# Antibody Fv designs against an SDR family oxidoreductase

The target is an SDR family NAD(P)-dependent oxidoreductase from Enterobacteriaceae, possibly just one domain of it.

Target sequence: MKLDLTGKVAVVSGSTSGIGQGIAAGLAKAGATVVVVGRKQRGVDDSMAAIATQTPTASLRGVVADLSTEDGVAALIAAVPT

Starting Fv, with heavy (HC) and light (LC) chains each numbered sequentially: VH: EVQLVESGGGLVQPGGSLRLSCAASGFTISFDAMSWVRQAPGKGLEWVSLIYIGGDTDYADSVKGRFIISRDNSKNTLYLQMNSLRAEDTAVYYCARDLNYKGFAVWGQGTTVTVSS VL: DIQLTQSPSFLSASVGDRVTITCRASQGILIFLAWYQQKPGKAPKLLIYGVSYLQSGVPSRFSGSGSGTEFKLTISSLQPEDFATYYCQQVYRSSSQTFGQGTRLEIK

A model of the two together, with the target as the first chain:
Amino acid sequence: MKLDLTGKVAVVSGSTSGIGQGIAAGLAKAGATVVVVGRKQRGVDDSMAAIATQTPTASLRGVVADLSTEDGVAALIAAVPT
Amino acid sequence: EVQLVESGGGLVQPGGSLRLSCAASGFTISFDAMSWVRQAPGKGLEWVSLIYIGGDTDYADSVKGRFIISRDNSKNTLYLQMNSLRAEDTAVYYCARDLNYKGFAVWGQGTTVTVSS
Amino acid sequence: DIQLTQSPSFLSASVGDRVTITCRASQGILIFLAWYQQKPGKAPKLLIYGVSYLQSGVPSRFSGSGSGTEFKLTISSLQPEDFATYYCQQVYRSSSQTFGQGTRLEIK
């Protein structure tokens, strides 16, 4: 089965490492615009670089937000297309 | 149609200030990182500043502490506040949609800043 | 900062020629290299991103190659509209992006 997520936007929490990064990479390879979320810009940049190295045509956006706080969740929502 | 249009350039004395604007259309400015790039007369391109999607900023060392990048989402407009201007800041200033590893696919036409006594 | 050095700085060539411009980085930048074309009085135009991926609308006579610290832009058969200045850019460090000094390609 081949997924085509072109035109979709996916937000992946915990996407700067581990299983979350793998999920973000898979969604990007399927054509989604993937929002990589992390607490620090360096972690977001490193994750985007890892995904882009494997799939340079991927559509990625990086957002720094602390999703353990209400302010961080609000910042992410404001930064993502509705 | 995706467009960026810079404005606000002009002649200014050393030590003066100037604010550049970059009006965006065809996309929402807060959903992408945005950069300013400048080009001195007869010289190459120099990256100046970046505002990230989340609002954090970074600056080239040559302008850090003097320039402030910002945006007004209600006007879909990016700004560059330039303070303590020097002769070496004389350049055409471009705004660009910064897609990170995918490069800068959309540029404005540029606005000229001349810093001269 | 990561310095990008282009060679040659100036190149004279004829329509139909194959030309290659080299961009060398002071340290490894993985695949985070882009190429731009700029004509006098105009904004730069993105040609290639990710070392070798053509931007939409760019003619297939443009190609990119390289890895690590050495990258090349090749134009397989020059056309009259290709006479311009070309810049490489690294985006490996988002916080301190840099451009090469440029290569001016002129008609012989």
């Amino acid at each position: 089965m081949k997924l085509d997520l072109t035109g979709k936007v996916a937000v992946v929490s915990g996407s700067t490492s581990g299983i979350g990064q793998g999920i973000a990479a898979g969604l990007a390879k399927a054509g989604a615009t993937v929002v990589v979320v992390g607490r620090k810009q360096r972690g977001v940049d490193d994750s985007m670089a890892a995904i882009a190295t494997q799939t340079p045509t991927a559509s990625l956006r990086g957002v720094v937000a602390d999703l353990s706080t209400e302010d961080g969740v609000a910042a992410l929502i404001a930064a993502v297309p509705t | 149609e995706v467009q960026l249009v810079e404005s606000g350039g002009g002649l200014v004395q050393p030590g003066g200030s100037l604010r550049l604007s970059c009006a965006a259309s065809g996309f929402t400015i807060s959903f992408d990182a945005m950069s300013w790039v400048r080009q001195a007369p007869g010289k190459g391109l120099e990256w100046v500043s970046l505002i990230y999607i989340g609002g954090d900023t970074d600056y080239a060392d040559s302008v850090k502490g003097r320039f402030i990048i910002s945006r007004d989402n209600s006007k879909n407009t990016l700004y560059l506040q330039m303070n303590s201007l020097r002769a070496e800041d004389t350049a055409v200033y471009y705004c660009a949609r910064d897609l990170n590893y995918k490069g800068f696919a959309v540029w404005g036409q540029g606005t000229t800043v001349t810093v001269s006594s | 900062d990561i310095q990008l050095t282009q060679s040659p700085s100036f190149l004279s060539a004829s329509v139909g020629d194959r030309v290659t411009i080299t961009c060398r980085a002071s340290q490894g930048i993985l695949i985070f290299l882009a190429w731009y074309q700029q004509k006098p009085g105009k904004a730069p135009k993105l040609l290639i991103y990710g070392v070798s991926y053509l931007q939409s609308g760019v003619p297939s006579r443009f190609s990119g190659s390289g890895s690590g610290t050495e990258f090349k832009l090749t134009i397989s058969s020059l056309q009259p509209e290709d006479f311009a200045t070309y810049y490489c850019q690294q985006v490996y460090r988002s916080s301190s992006q840099t451009f090469g000094q440029g290569t001016r390609l002129e008609i012989k």

Every structure and outcome here is a computed prediction, with no binding measurements behind it.

Design 1. The mutation is LC F32L in CDR-L1, where the phenylalanine rests against A49 on a target helix. The result is a better predicted binder than the starting Fv and becomes the incumbent, the design that later mutations build on and are compared with. Leucine keeps the A49 contact. A smaller aliphatic side chain may fit this alanine-rich surface more easily than a rigid ring.

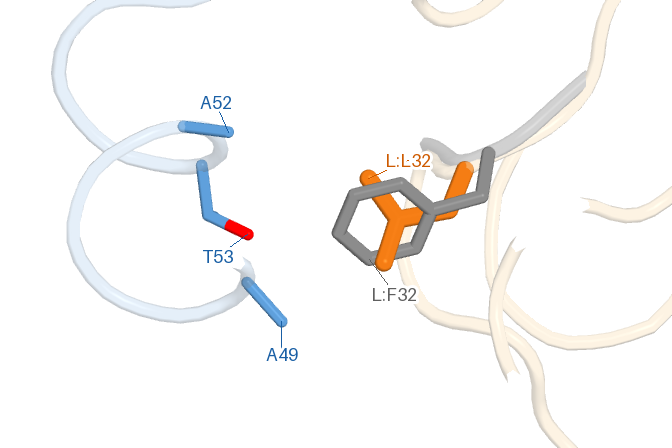
LC F32L near target A49, A52 and T53, with the old side chain gray, the new one orange and target residues blue. Throughout, dashed lines are the polar contacts of just the one model drawn; the description keeps to bonds found in a majority of the models.

Design 2. HC Y101W changes a CDR-H3 tyrosine that lies against target A52 and L60 and hydrogen bonds to the backbone of A58 and L60. This is predicted to be very harmful, so the incumbent stays. The model cannot place the antibody reliably. Tryptophan is probably too bulky for the space between the helix and the following loop.

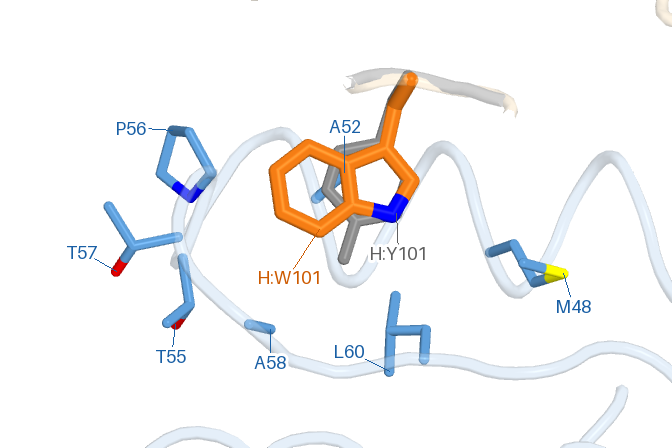
HC Y101W with target M48, A52, P56, A58 and L60.

Design 3. HC Y52N and LC L30H go in together. The CDR-H2 tyrosine leans on target Q41, while the CDR-L1 leucine only grazes A49 and T53. The pair is predicted to be harmless but no real improvement, and is not kept. HC N52 has no lasting contact, and LC H30 sits against T53. HC F31 picks up target V9, T33 and V35, while CDR-H3 loses its bonds to the A58 and L60 backbone. Gains and losses may roughly cancel.

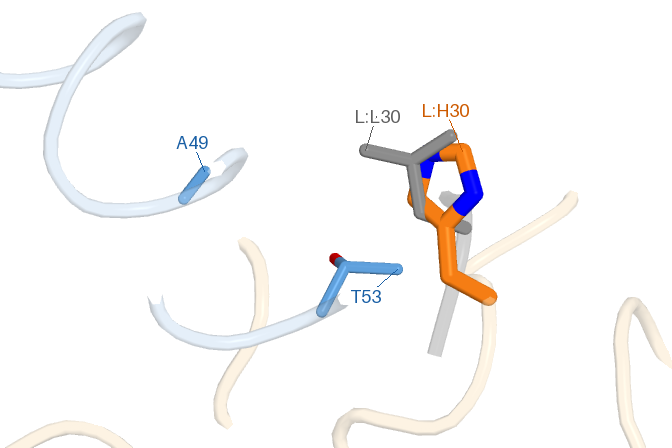
LC L30H beside target A49 and T53.

Design 4. HC Y101F removes the hydroxyl from the tyrosine at the target's A58 and L60 backbone, and LC S94P replaces a CDR-L3 serine that hydrogen bonds to target D45. Together they are predicted to stabilize the complex, and both are carried forward. HC F101 trades the backbone bonds for packing along helix residues M48, A49 and A52. LC P94 rests on D45, and LC L32 now reaches A52 too. Better nonpolar coverage of the helix could explain the gain, as could a proline-stiffened loop, but neither mutation is tested alone.

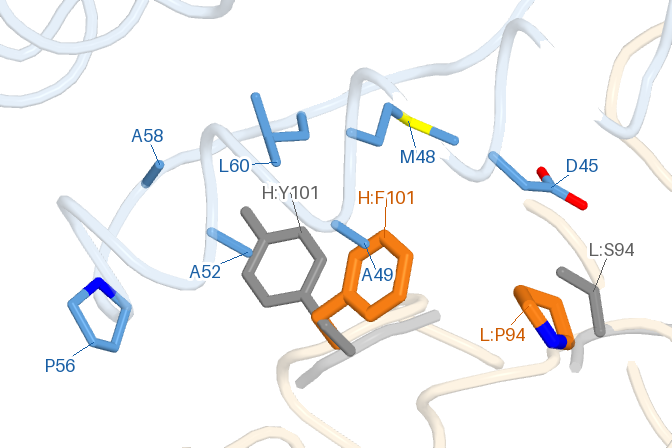
HC Y101F and LC S94P with target D45, M48, A49, A52 and L60.

Design 5. LC G50I/Y53D alters CDR-L2, where the glycine just brushes target P56 and the tyrosine covers P56 and T57. The variant is far less likely to bind, by the model, and is dropped. No dependable pose emerges. Isoleucine may crowd the target loop, and aspartate puts a charge where a ring lay against proline; either could be responsible.

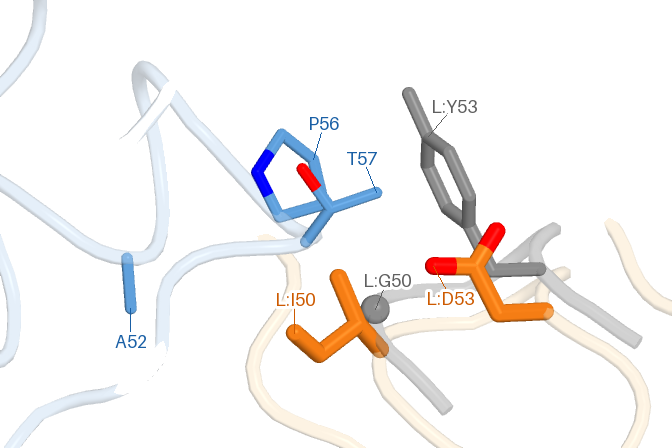
LC G50I/Y53D near target A52, P56 and T57.

Design 6. HC G54S changes a CDR-H2 glycine with no consistent target contact, and LC L30K replaces a leucine that by now lies against target T53. This is a better predicted binder and takes over as the incumbent. HC S54 hydrogen bonds to Q41 and touches V64, while LC K30 keeps the T53 contact. New hydrogen bonds also link HC Y52 to D45 and HC N100 to the L60 backbone. The added polar contacts are a plausible cause, although the lysine's share cannot be separated out.

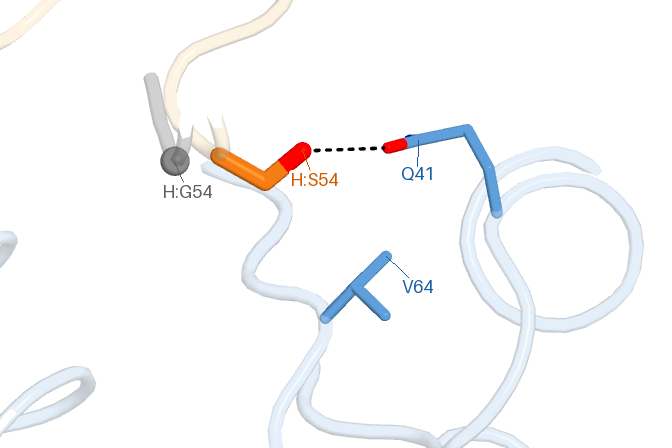
HC G54S with target Q41 and V64.

Design 7. The mutations are HC F31E and LC K30R. The CDR-H1 phenylalanine contacts target A79 and P81 and makes a backbone hydrogen bond to R61; the lysine touches T53. The combination is predicted to destabilize the complex severely, and the incumbent stands. HC E31 retains only the backbone bond, whereas LC R30 still meets T53. HC Y52 loses its bond to D45, and HC S54 leaves Q41 and V64. Losing the ring's hydrophobic packing seems the likelier cause, though arginine may contribute.

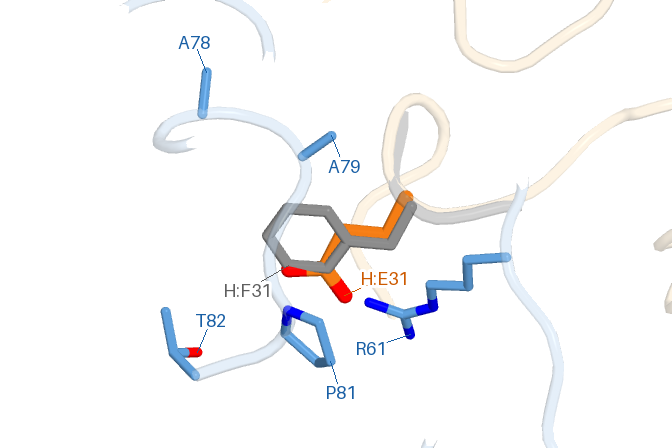
HC F31E among target R61, A78, A79, P81 and T82.

Design 8. HC Y52W/F101Y enlarges the residue that contacts target Q41 and D45 and returns a hydroxyl to the ring lying on M48, A49 and A52. The outcome is a much poorer predicted binder, which is set aside. HC W52 packs against and hydrogen bonds to Q41 but lacks the D45 bond. HC Y101 keeps the helix contacts and adds L60 and a bond to the D45 backbone, and LC S95 also bonds to D45. However, HC S54 loses Q41 and V64. Tryptophan may displace CDR-H2, but the contacts do not settle which mutation does the damage.

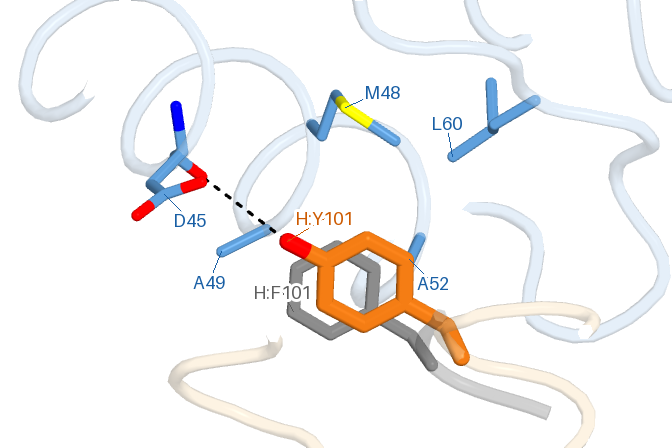
HC F101Y with target D45, M48, A49, A52 and L60.

Design 9. LC G50D gives a side chain to the glycine that skims target P56. By the model, this Fv is far less likely to bind, and glycine is retained. The complex has no trustworthy pose. With isoleucine here also part of a heavy loss, the simplest inference is a shortage of room, perhaps compounded by burying a charge.

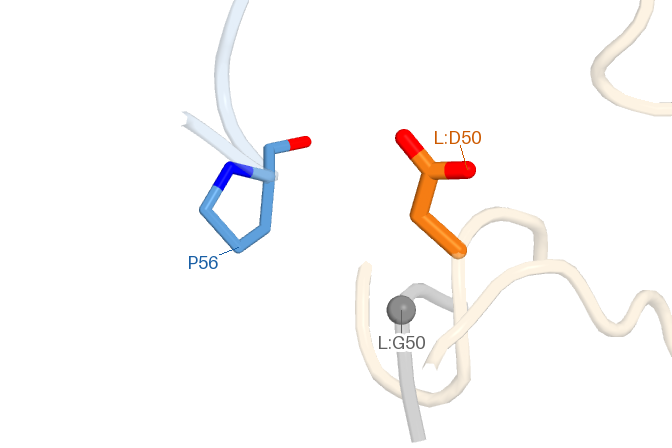
LC G50D next to target P56.

Design 10. HC F101Q swaps the ring on target M48, A49 and A52 for a polar amide. It is predicted to be helpful, giving a new incumbent. Glutamine contacts A52 and P56 and hydrogen bonds to the backbone of P56 and A58. HC S54 switches its hydrogen bond from Q41 to the V64 backbone, and HC N100 loses its bond to L60. A slender, flexible side chain seems able to satisfy the loop's exposed backbone while staying against the helix.

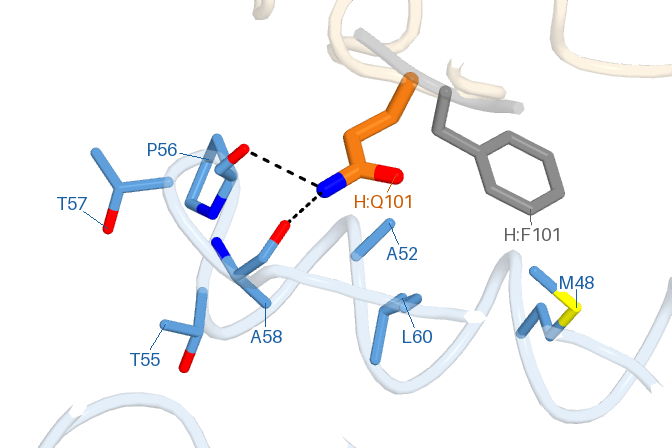
HC F101Q with target M48, A52, P56, A58 and L60.

Design 11. HC F31W/R97Y changes the phenylalanine on target A79, V80 and P81, along with a CDR-H3 arginine close to the similarly charged target R61. The predicted effect is strongly harmful, and neither mutation is kept. Locally things look attractive: HC W31 adds T33, V35 and R61 to its packing, and HC Y97 hydrogen bonds to R61. But HC S54 loses its V64 backbone bond, and HC Q101 shifts from P56 toward M48 and A49. The new rings may pull the other loops out of position, outweighing the extra contacts and the removal of a charge repulsion.

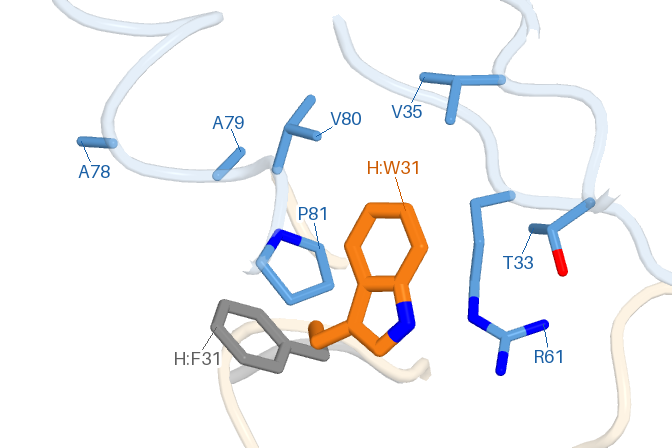
HC F31W with target T33, V35, R61, A79, V80 and P81.

Design 12. HC Y52L replaces the tyrosine that rests on target Q41 and hydrogen bonds to D45. The incumbent holds, as this is predicted to destabilize the complex greatly. Leucine hardly reaches Q41 or V64, and HC S54 stops packing against V64. Tyrosine's reach and hydroxyl probably suit this polar patch. Asparagine was tolerated in design 3, but that was alongside another mutation and before the D45 bond appeared.

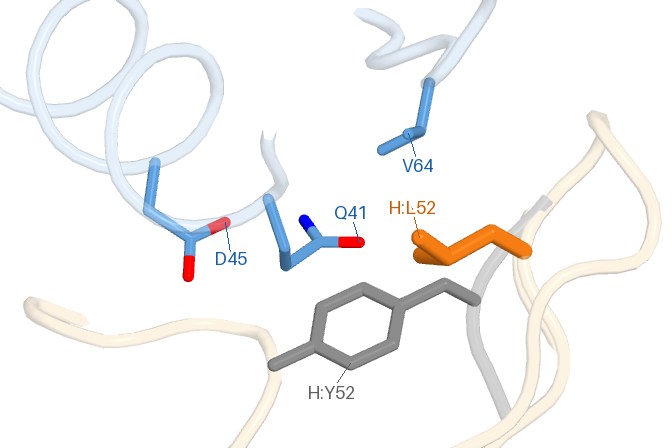
HC Y52L near target Q41, D45 and V64.

Design 13. HC Q101L exchanges the amide bonded to the target's P56 and A58 backbone for a nonpolar side chain. This makes a much poorer predicted binder and is discarded. Leucine moves onto M48, A49 and A52, as phenylalanine did, and cannot hydrogen bond to the loop. HC N100 also loses M48, and HC S54 its V64 backbone bond. Both comparisons suggest that glutamine's bonds to the loop are worth more than extra helix packing.

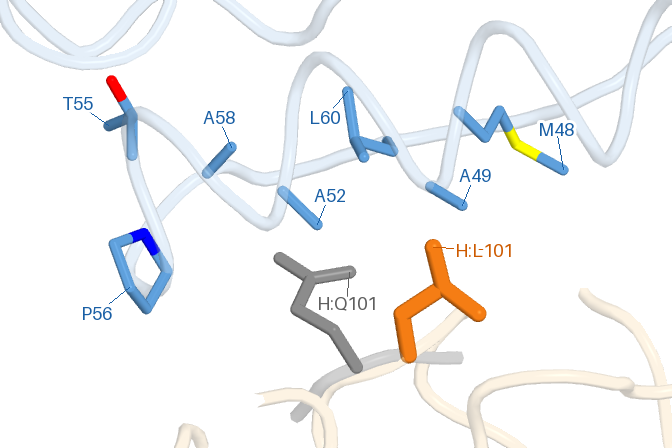
HC Q101L with target M48, A49, A52, P56 and A58.

Design 14. HC F31D puts an acid in place of the ring against target A79, V80 and P81. The variant is less likely to bind, by the model, so phenylalanine stays. As with glutamate, the backbone bond to R61 survives and the packing disappears. The bonds from HC Y52 to D45 and HC S54 to V64 go as well. HC R97 is no longer close to R61, but that apparently does not make up for uncovering the hydrophobic patch.

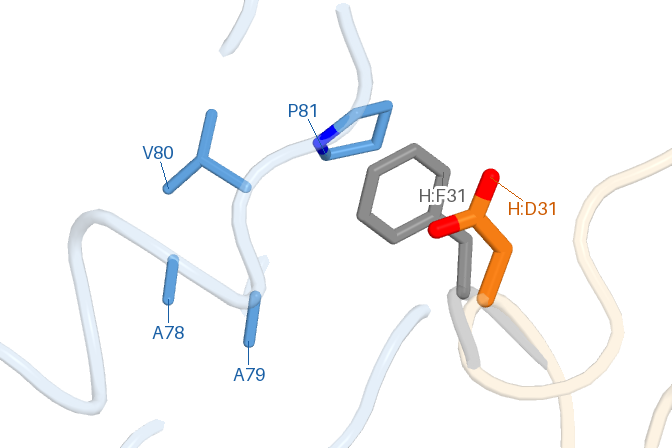
HC F31D beside target A78, A79, V80 and P81.

Design 15. HC S54D changes the serine that touches target V64 and bonds to its backbone, and LC G50V changes the glycine at the edge of P56. The pair is predicted to be very harmful and is not adopted. The model finds no convincing binding arrangement. Valine fits the pattern of crowding at LC 50, so the effect of aspartate at HC 54 remains uncertain.

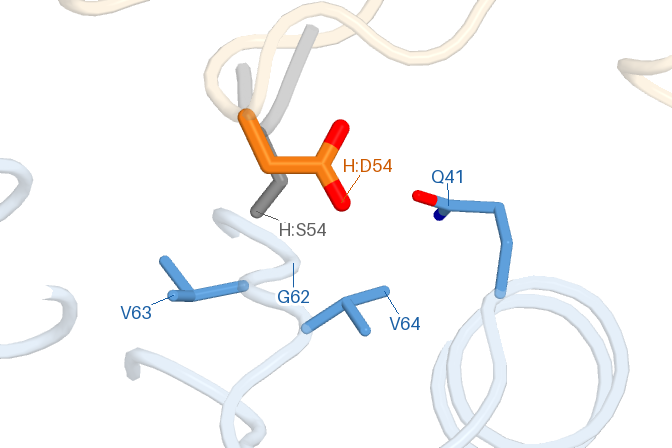
HC S54D, laid onto the earlier design's pose, with target Q41, G62, V63 and V64.

The best overall is design 10, which carries HC G54S/Y101Q and LC L30K/F32L/S94P. It is a far better predicted binder than the starting Fv, with a confidently modelled interface.

Final sequence: VH: EVQLVESGGGLVQPGGSLRLSCAASGFTISFDAMSWVRQAPGKGLEWVSLIYISGDTDYADSVKGRFIISRDNSKNTLYLQMNSLRAEDTAVYYCARDLNQKGFAVWGQGTTVTVSS VL: DIQLTQSPSFLSASVGDRVTITCRASQGIKILLAWYQQKPGKAPKLLIYGVSYLQSGVPSRFSGSGSGTEFKLTISSLQPEDFATYYCQQVYRPSSQTFGQGTRLEIK

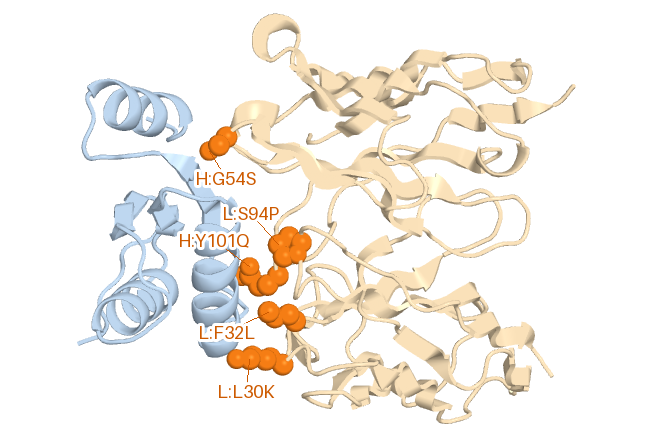
The final complex, with the target pale blue, the binder pale orange and side chains that differ from the start as orange spheres.

For this target, the predictions favor moderately sized side chains along the helix from D45 to T53. Leucine is preferred to phenylalanine at LC 32, while LC P94 and LC K30 are supported only as members of pairs. The target's P56 to A58 loop favors a slim hydrogen bonding residue at HC 101, with glutamine the best tried. HC K102 and LC Y53 also hold this loop, and LC 50 appears to need glycine.

Elsewhere, the model favors phenylalanine at HC 31 over target A79 to P81, tyrosine at HC 52 spanning Q41 and D45, and a small hydrogen bonding serine at HC 54 beside V64. HC D32 keeps a salt bridge to target R61 in both the starting and final models, although it was never varied.

The predictions argue against acids at HC 31, leucine at HC 52 or HC 101, and added bulk at LC 50. Every design that introduced tryptophan also fared much worse, even when it gained contacts, so it pays to check what a mutation costs the neighboring loops.